User: The target is chorismate mutase from Parachlamydiaceae, and the binder is a designed miniprotein. The effects discussed here are what a structure prediction model expects, and real binding may differ.
Target sequence: MDRINNEILSLLTERTAYVKRAGDLKSRTTKIADDRQRVSDQEKKIIDKSIELELPTEISIPAFRAIMETSIKFQQGYIDQLTFQ
Starting binder sequence: SNNVRVLDTDTMTVDGVEVTLRLEKVDGKKRIVITITKDGKTTTETVDVKRDAEKLEKKAMKANNKDPLLDEEVILVIIAYILQIGFFFAFLNN

Predicted starting complex, target first:
Amino acid sequence: MDRINNEILSLLTERTAYVKRAGDLKSRTTKIADDRQRVSDQEKKIIDKSIELELPTEISIPAFRAIMETSIKFQQGYIDQLTFQ
Amino acid sequence: SNNVRVLDTDTMTVDGVEVTLRLEKVDGKKRIVITITKDGKTTTETVDVKRDAEKLEKKAMKANNKDPLLDEEVILVIIAYILQIGFFFAFLNN
Repeated sequence: MDRINNEILSLLTERTAYVKRAGDLKSRTTKIADDRQRVSDQEKKIIDKSIELELPTEISIPAFRAIMETSIKFQQGYIDQLTFQ
Repeated sequence: SNNVRVLDTDTMTVDGVEVTLRLEKVDGKKRIVITITKDGKTTTETVDVKRDAEKLEKKAMKANNKDPLLDEEVILVIIAYILQIGFFFAFLNN
């Protein structure tokens, strides 16, 4: 139990490092990607992968939405700190 | 046998530049193929799934200084996108 939870936290730590590094780059540009197709496709990819892994989507969908939503909020706050120092 | 298996793709645009990321498995090893298209001209690069952002920026800016194709601000957006999608590819396909 504790081992698996620690592995999940380690993966979130690694994911968050990428979120911060992308934030570093975004703080240095005014250009904005048009990636609306990508955002729409991410949930479909999570559903497809969940089926392949036999993970019930009632677990994976809300978990990934929470991860993505909190990461977006965190990244914006991080960018604001870098931009307005 | 060398089989290239495409595991996932993703595409974005910025300032008329189209960027496609393709996650591939070749001989048991995963890689990301980046295709950049501007004004009908296409360039392709391959990077490891766990790519260092600082190395990507340095390499991209150095290449662009020698043969300017993209605005530096566009390059930063592309690298940020690669970082966000590269992790997503690794996470979903581990």
Trial 1 makes two replacements in the binder's first strand, T9Q and V14W. What do the old residues do, and how does the pair fare?

Reply: In the parent sequence, T9 forms a hydrogen bond through its backbone to the target's K45. V14 only grazes the target's K31, I32 and A33. With both replacements, predicted affinity decreases sharply, so the parent sequence stays as it is. The new residues have no reliably predicted position, so their contacts can't be described. Tryptophan is far larger than valine and may not fit where V14 made only light contact, but the trial doesn't separate it from T9Q.

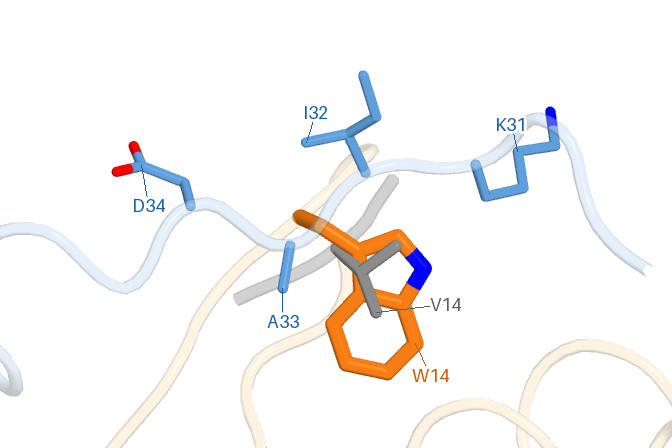
Close-up of V14W laid onto the parent's pose, near the target's K31, I32, A33 and D34, with the old side chain in gray, the new one in orange and the target's residues in blue. Only one of the repeated predictions is pictured each time, with dashes for its possible hydrogen bonds; some don't hold up in repeat predictions, and the text doesn't count them.

User: Trial 2 pairs K50D, in a loop, with Q84F, on the second helix. What is at stake there?

Reply: K50 has only slight contact with the target's Y18. Q84 does more: it lies against the target's A22 and hydrogen-bonds to K26. The double replacement is predicted to be severely damaging, and the parent sequence is kept. Neither new side chain is placed with confidence. Phenylalanine can't replace the hydrogen bond that Q84 gives K26, which may be part of the problem, though K50D could also contribute.

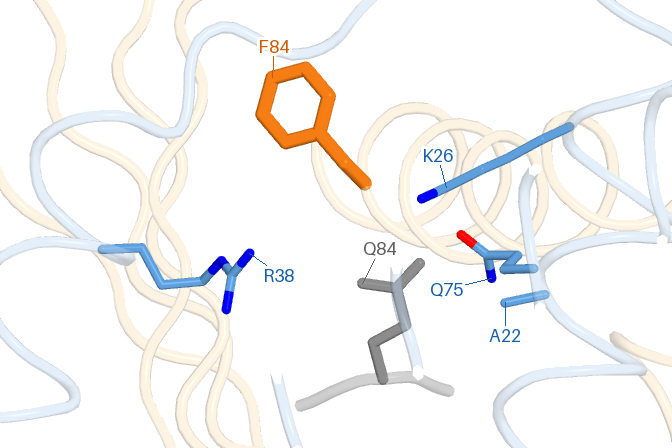
Close-up of Q84F laid onto the parent's pose, with the target's A22, K26, R38 and Q75.

User: Trial 3 stays on the second helix, with E73K and L83F. What do E73 and L83 contact?

Reply: E73 is a busy residue. Its backbone hydrogen-bonds to the target's T29, its side chain hydrogen-bonds to T29 and T30, and it also rests against K31. L83 packs against the target's Y18 and R21. The changed binder is predicted to bind more weakly than the parent sequence, which therefore remains the reference. No dependable arrangement is predicted for K73 or F83. E73K puts a positive charge near the target's positive K31, a likely source of repulsion, but the share due to L83F is unknown.

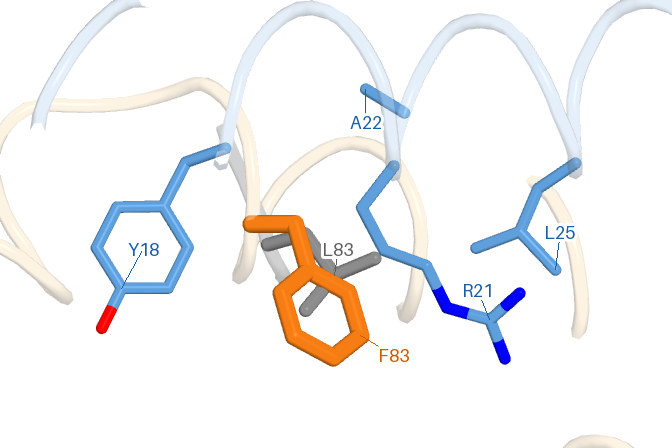
Close-up of L83F, with the target's Y18, R21, A22 and L25.

User: Trial 4 tries D10E in the first strand and R51A in a loop. Both old residues seem peripheral. Are they?

Reply: They are, in the parent sequence: D10 just reaches the target's K45, and R51 just reaches Y18. Together the replacements are predicted to be tolerated, with affinity about level, and they are not carried forward. E10 now forms a salt bridge with K45, but it also sits close to the target's D41, which is negative too. That repulsion may offset the gain. A51 makes no lasting contact, and the neighboring A53 loses its packing on the target's R21.

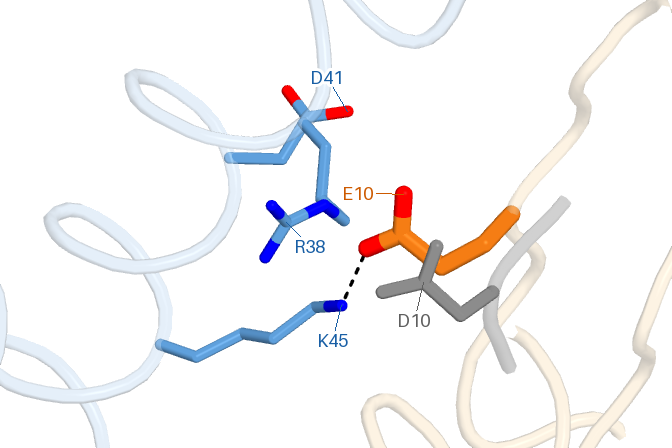
Close-up of D10E, with the target's R38, D41 and K45.

User: Trial 5 combines L76I and A80R, both on the second helix. What do those positions face?

Reply: L76 packs against the target's R28 and T29, while A80 nestles against A22, L25 and K26. The combination is predicted to bind far more weakly, so the parent sequence is unchanged. The predicted position of both new residues is too uncertain to read. A80R brings a long, positively charged side chain to a spot beside the target's positive K26, so crowding and repulsion are plausible. The trial itself can't divide the blame between the two.

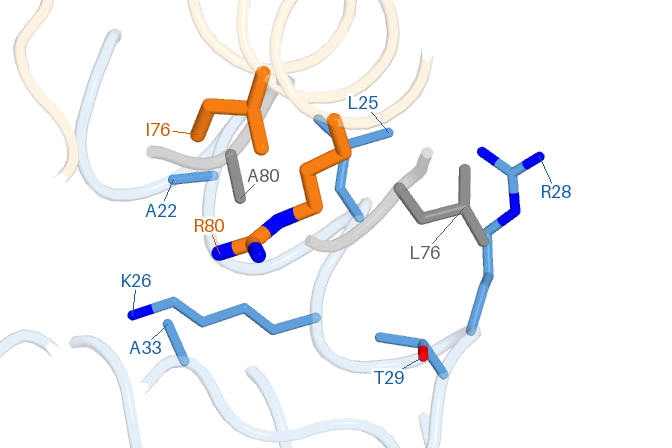
Close-up of A80R and L76I laid onto the parent's pose, with the target's A22, L25, K26, R28, T29 and A33.

User: Trial 6 is a single replacement, F87L, in the loop after the second helix. What does the phenylalanine touch?

Reply: F87 packs against the target's E14, R15 and Y18. Replacing it with leucine is predicted to be severely damaging, and the parent sequence stands. L87 has no trustworthy placement, so lost contacts can't be listed. Leucine is still nonpolar, which suggests that the aromatic ring itself matters beside R15 and Y18.

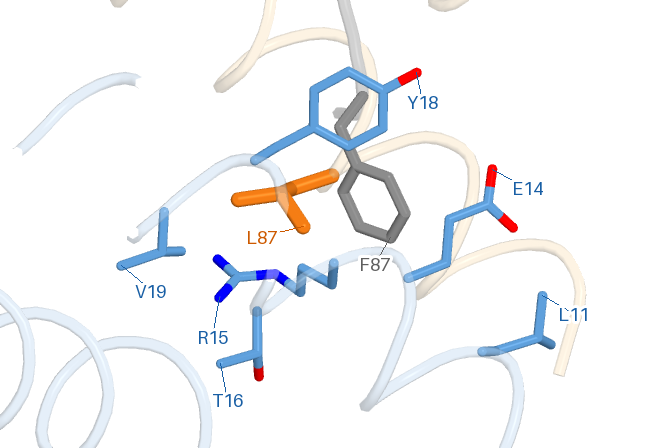
Close-up of F87L laid onto the parent's pose, with the target's L11, E14, R15, T16, Y18 and V19.

User: Trial 7 brings back F87L and adds A80D. Does the aspartate change the picture?

Reply: A80 is the small residue set against the target's A22, L25 and K26, and F87 is the ring on E14, R15 and Y18. Predicted affinity again decreases by a large margin, and neither replacement is kept. Both new residues lack a confident position. An aspartate might have been drawn to K26, but it would also put a charge beside the nonpolar A22 and L25. Since F87L alone is already predicted to be very harmful, this trial says little about A80D itself.

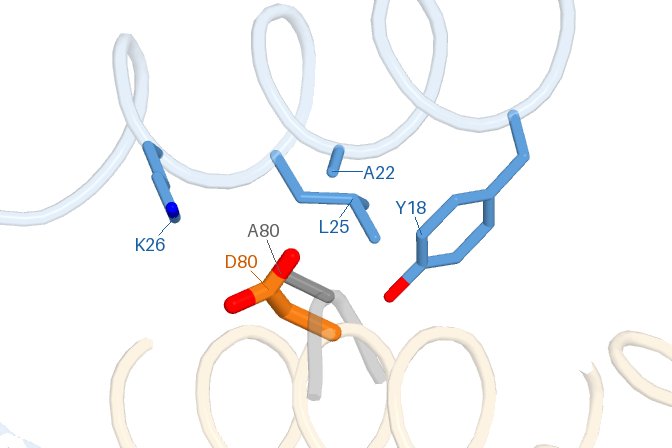
Close-up of A80D, with the target's Y18, A22, L25 and K26.

User: Trial 8 is F88E, at the start of the third helix. The target has a lysine nearby, doesn't it?

Reply: Yes. F88 packs against the target's Q42, K45 and I46, so a glutamate might in principle pair with K45. The replacement is nonetheless predicted to be damaging, and the parent sequence is retained. The model doesn't settle on a position for E88, so no salt bridge can be claimed. The likely cost is the loss of a nonpolar side chain beside I46.

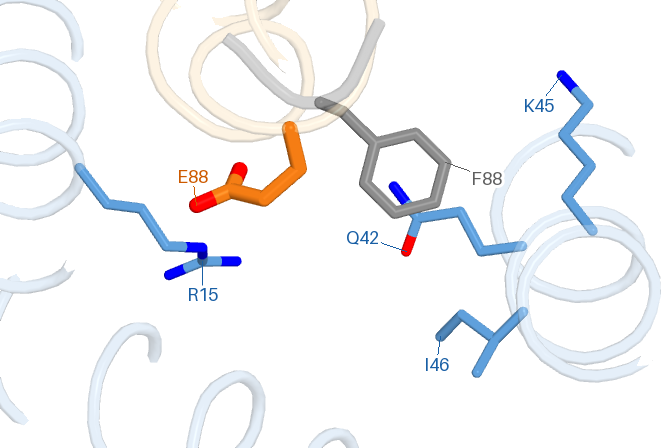
Close-up of F88E laid onto the parent's pose, with the target's R15, Q42, K45 and I46.

User: Trial 9 moves along the third helix to F91Q. What is F91 resting on?

Reply: It packs against the target's F64, one aromatic ring on another. With glutamine there, the binder is predicted to bind much more weakly, and the parent sequence goes on unchanged. Q91 can't be placed with any certainty. A polar side chain is a poor partner for F64, which probably explains at least part of the drop.

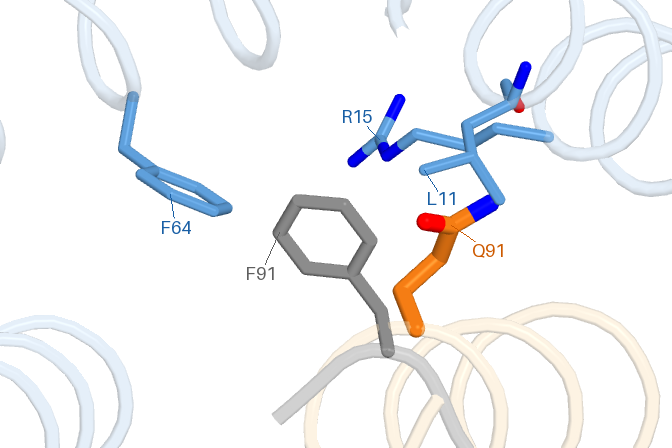
Close-up of F91Q laid onto the parent's pose, with the target's L11, R15 and F64.

User: Trial 10 is E57D on the first helix. The charge stays the same, so what is being tested?

Reply: In effect, the length of the side chain. E57 forms a salt bridge with the target's R28, and aspartate carries the same charge on a shorter arm. This is predicted to be severely damaging, so E57 stays in the parent sequence. The position of D57 is not predicted reliably. A plausible reading is that the shorter side chain doesn't reach R28 well.

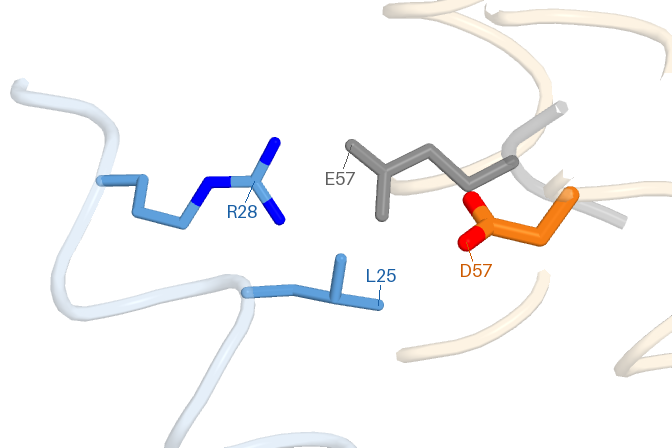
Close-up of E57D laid onto the parent's pose, with the target's L25 and R28.

User: Trial 11 pairs R51L, in the loop, with F91Y, on the third helix. What changes at those two places?

Reply: R51 lightly touches the target's Y18, and F91 packs against F64. The pair is predicted to be tolerated, with no clear change in affinity, and the parent sequence is not updated. L51 still only skims Y18. Y91 shifts its contacts to the target's L11 and E14 and hydrogen-bonds to E14. Elsewhere, L83 gains packing on A22 and Q84 on R38, while L92 loses its packing on K49. Tyrosine keeps an aromatic ring and adds a polar group that E14 can use, which may be why the swap costs little.

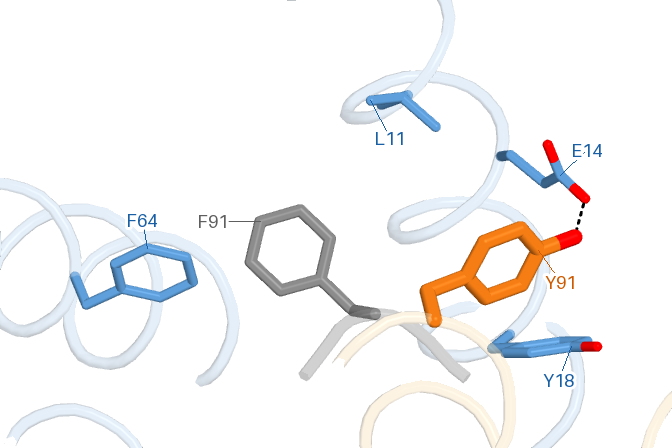
Close-up of F91Y, with the target's L11, E14, Y18 and F64.

User: Trial 12 returns to position 88 with F88L. How does leucine do where the phenylalanine met Q42, K45 and I46?

Reply: It is predicted to bind about as tightly as the parent sequence, which remains in place. L88 keeps its packing only on the target's Q42, giving up K45 and I46, while V14 in the first strand gains packing on A33. Leucine is smaller than phenylalanine but still nonpolar, which may be enough at this position.

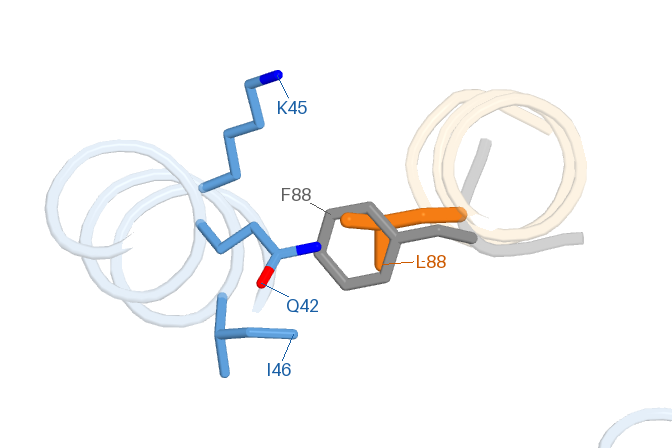
Close-up of F88L, with the target's Q42, K45 and I46.

User: Trial 13 is Q84E on the second helix. It exchanges a neutral side chain for a negative one of similar size. What follows?

Reply: Q84 packs on the target's A22 and hydrogen-bonds to K26. As glutamate, the residue is predicted to be advantageous, and Q84E becomes part of the parent sequence. E84 keeps its place against A22, forms salt bridges with both K26 and R38, and hydrogen-bonds to Q75. The negative charge most likely helps because two positive target residues lie within reach.

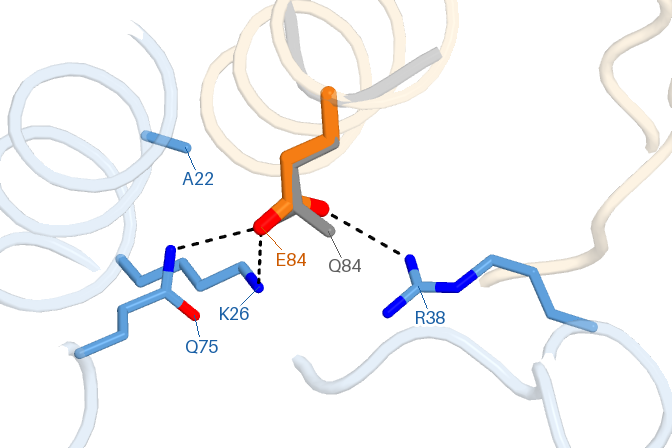
Close-up of Q84E, with the target's A22, K26, R38 and Q75.

User: Trial 14 builds on that new parent with A80Y. What does a large aromatic residue do in place of the alanine on A22, L25 and K26?

Reply: Predicted affinity decreases greatly, and A80 is kept. Yet Y80 holds all three of the alanine's contacts and adds the target's I32. The one listed loss is the hydrogen bond from E73's backbone to T29. Contacts alone therefore don't account for so large a drop. The bulk of tyrosine in a place that holds alanine is a reasonable suspect.

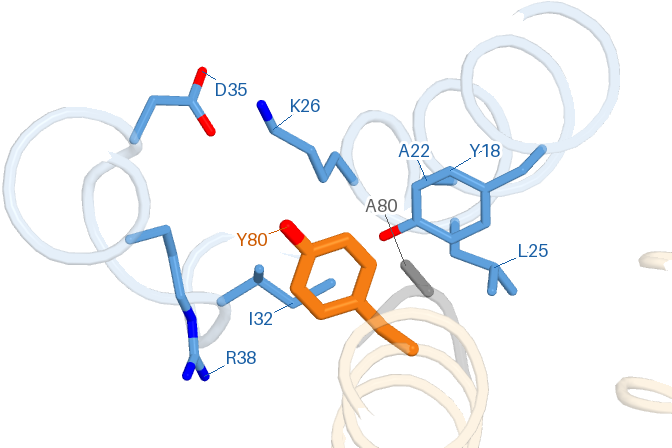
Close-up of A80Y, with the target's Y18, A22, L25, K26, I32, D35 and R38.

User: Trial 15 replaces two residues that make no steady contact with the target: K59L on the first helix and N93S in the loop near the end of the chain. Does anything happen?

Reply: The pair is predicted to bind more weakly, so the parent sequence doesn't change. L59 and S93 make no steady contact either, and the only listed difference is that E73 gains packing on the target's K31. The contacts don't explain the result, and the trial doesn't show which replacement is responsible.

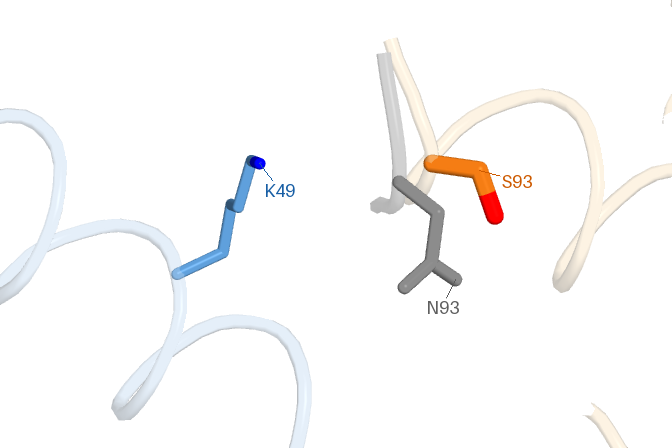
Close-up of N93S, with the target's K49.

User: Trial 16 joins D15N, in a loop beside the first strand, with F87I. What were the two old residues doing?

Reply: D15 packs on the target's K31 and forms a salt bridge with it, and F87 packs on R15 and Y18. Together the replacements are predicted to be severely damaging, and both are dropped. N15 merely brushes K31, while I87 still packs on R15 and Y18. E73 gains packing on K31 but loses a hydrogen bond to T29. Asparagine has no charge to pair with K31, which probably contributes, although F87I may matter just as much.

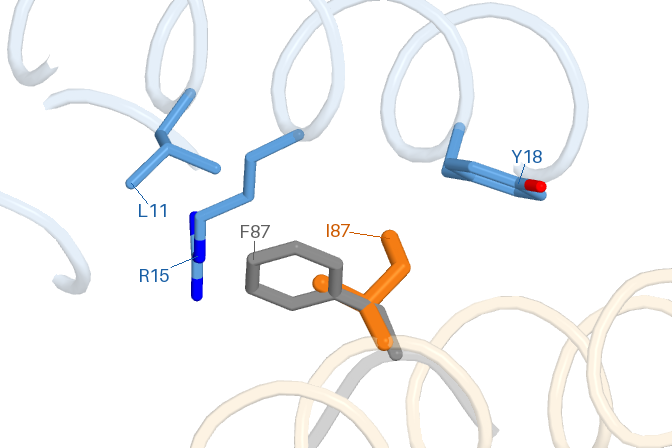
Close-up of F87I, with the target's L11, R15 and Y18.

User: Trial 17 tests L76I by itself. L76 packs on the target's R28 and T29, and isoleucine is nearly the same size. Is the difference felt?

Reply: It is: the replacement is predicted to be damaging, and L76 remains in the parent sequence. I76 keeps T29 but trades R28 for L25. Nearby, E73 loses two hydrogen bonds, the one from its backbone to T29 and the one from its side chain to the backbone of T30, while gaining packing on K31. The lost hydrogen bonds are a likelier cause than any change in polarity, since both side chains are nonpolar.

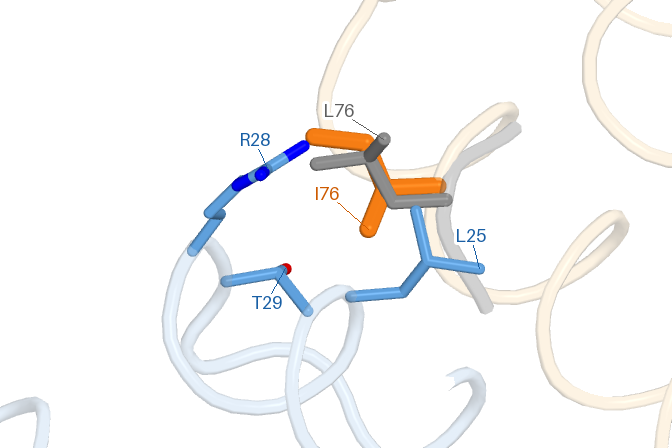
Close-up of L76I, with the target's L25, R28 and T29.

User: Trial 18 combines I85G, just past the second helix, with another appearance of N93S. What do the old residues contribute?

Reply: I85 packs on the target's R38, and N93 makes no steady contact. This pair is predicted to bind more tightly, and both replacements enter the parent sequence. G85 hardly meets R38, but D10 now packs on R38 and forms a salt bridge with it. S93 hydrogen-bonds to K49, and R51 gains a backbone hydrogen bond to Y18. There are losses as well: F88 no longer packs on I46, and L92 gives up its packing on K45 and its backbone hydrogen bond to K49. Removing the isoleucine side chain may leave D10 freer to pair with R38, but the trial can't divide the credit between the two replacements.

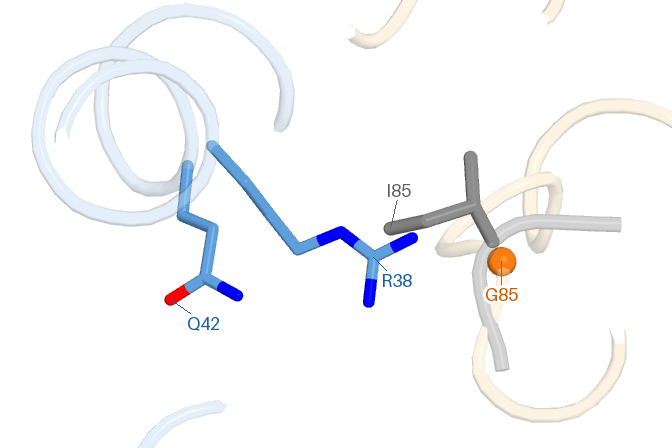
Close-up of I85G, with the target's R38 and Q42.

User: With all the trials told, which design stands best?

Reply: The one carrying Q84E, I85G and N93S. It is predicted to bind far more tightly than the starting design.
Final binder sequence: SNNVRVLDTDTMTVDGVEVTLRLEKVDGKKRIVITITKDGKTTTETVDVKRDAEKLEKKAMKANNKDPLLDEEVILVIIAYILEGGFFFAFLSN

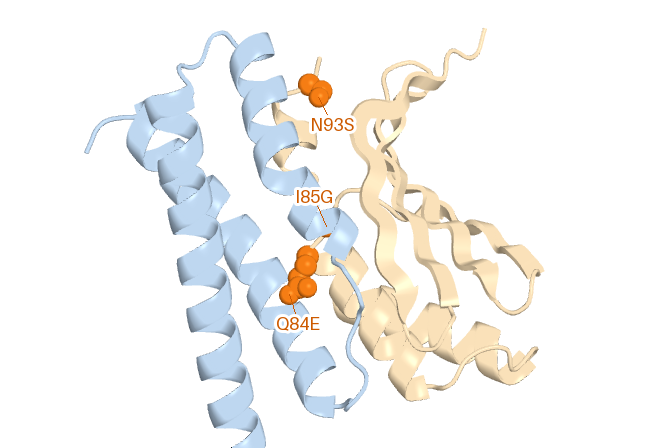
The whole final complex, with the target in pale blue, the binder in pale orange, and the side chains that differ from the start shown as orange spheres.

User: What, then, does this target want from a binder?

Reply: Above all, negative charge set against its positive residues. In the final predicted complex, the binder's D8 pairs with the target's K45, D10 with R38, D15 with K31, E57 with R28 and E84 with K26. The predictions favor glutamate at 84 over glutamine, and glutamate at 57 over the shorter aspartate. D15N and E73K both appear in weakened pairs, so keeping the acids at 15 and 73 is sensible but not proven. E73 also supplies hydrogen bonds to T29 and T30.

Between those charges, the second helix needs nonpolar side chains that fit closely. L76, V77, I79 and L83 pack along the target from Y18 to A33. Leucine is favored over isoleucine at 76. Position 80 calls for something small: tyrosine is strongly disfavored there on its own, and arginine and aspartate appear only in pairs that do badly.

The aromatic positions differ from one another. At 87 the predictions favor phenylalanine: leucine is very damaging alone, and isoleucine appears in a damaging pair. At 88 a nonpolar residue seems to be enough, since leucine is tolerated and glutamate is not. At 91 glutamine is damaging, while tyrosine is tolerated alongside R51L. These three residues are not among the steady contacts of the final complex, so the evidence for them comes from earlier parent sequences.

Near R38, the predictions favor I85G together with N93S, but not either one separately; N93S also appears in a weakened pair with K59L. What to avoid is clearer: bulk at 80, a polar or charged residue at 88 or 91, and the loss of a negative charge that already has a positive partner.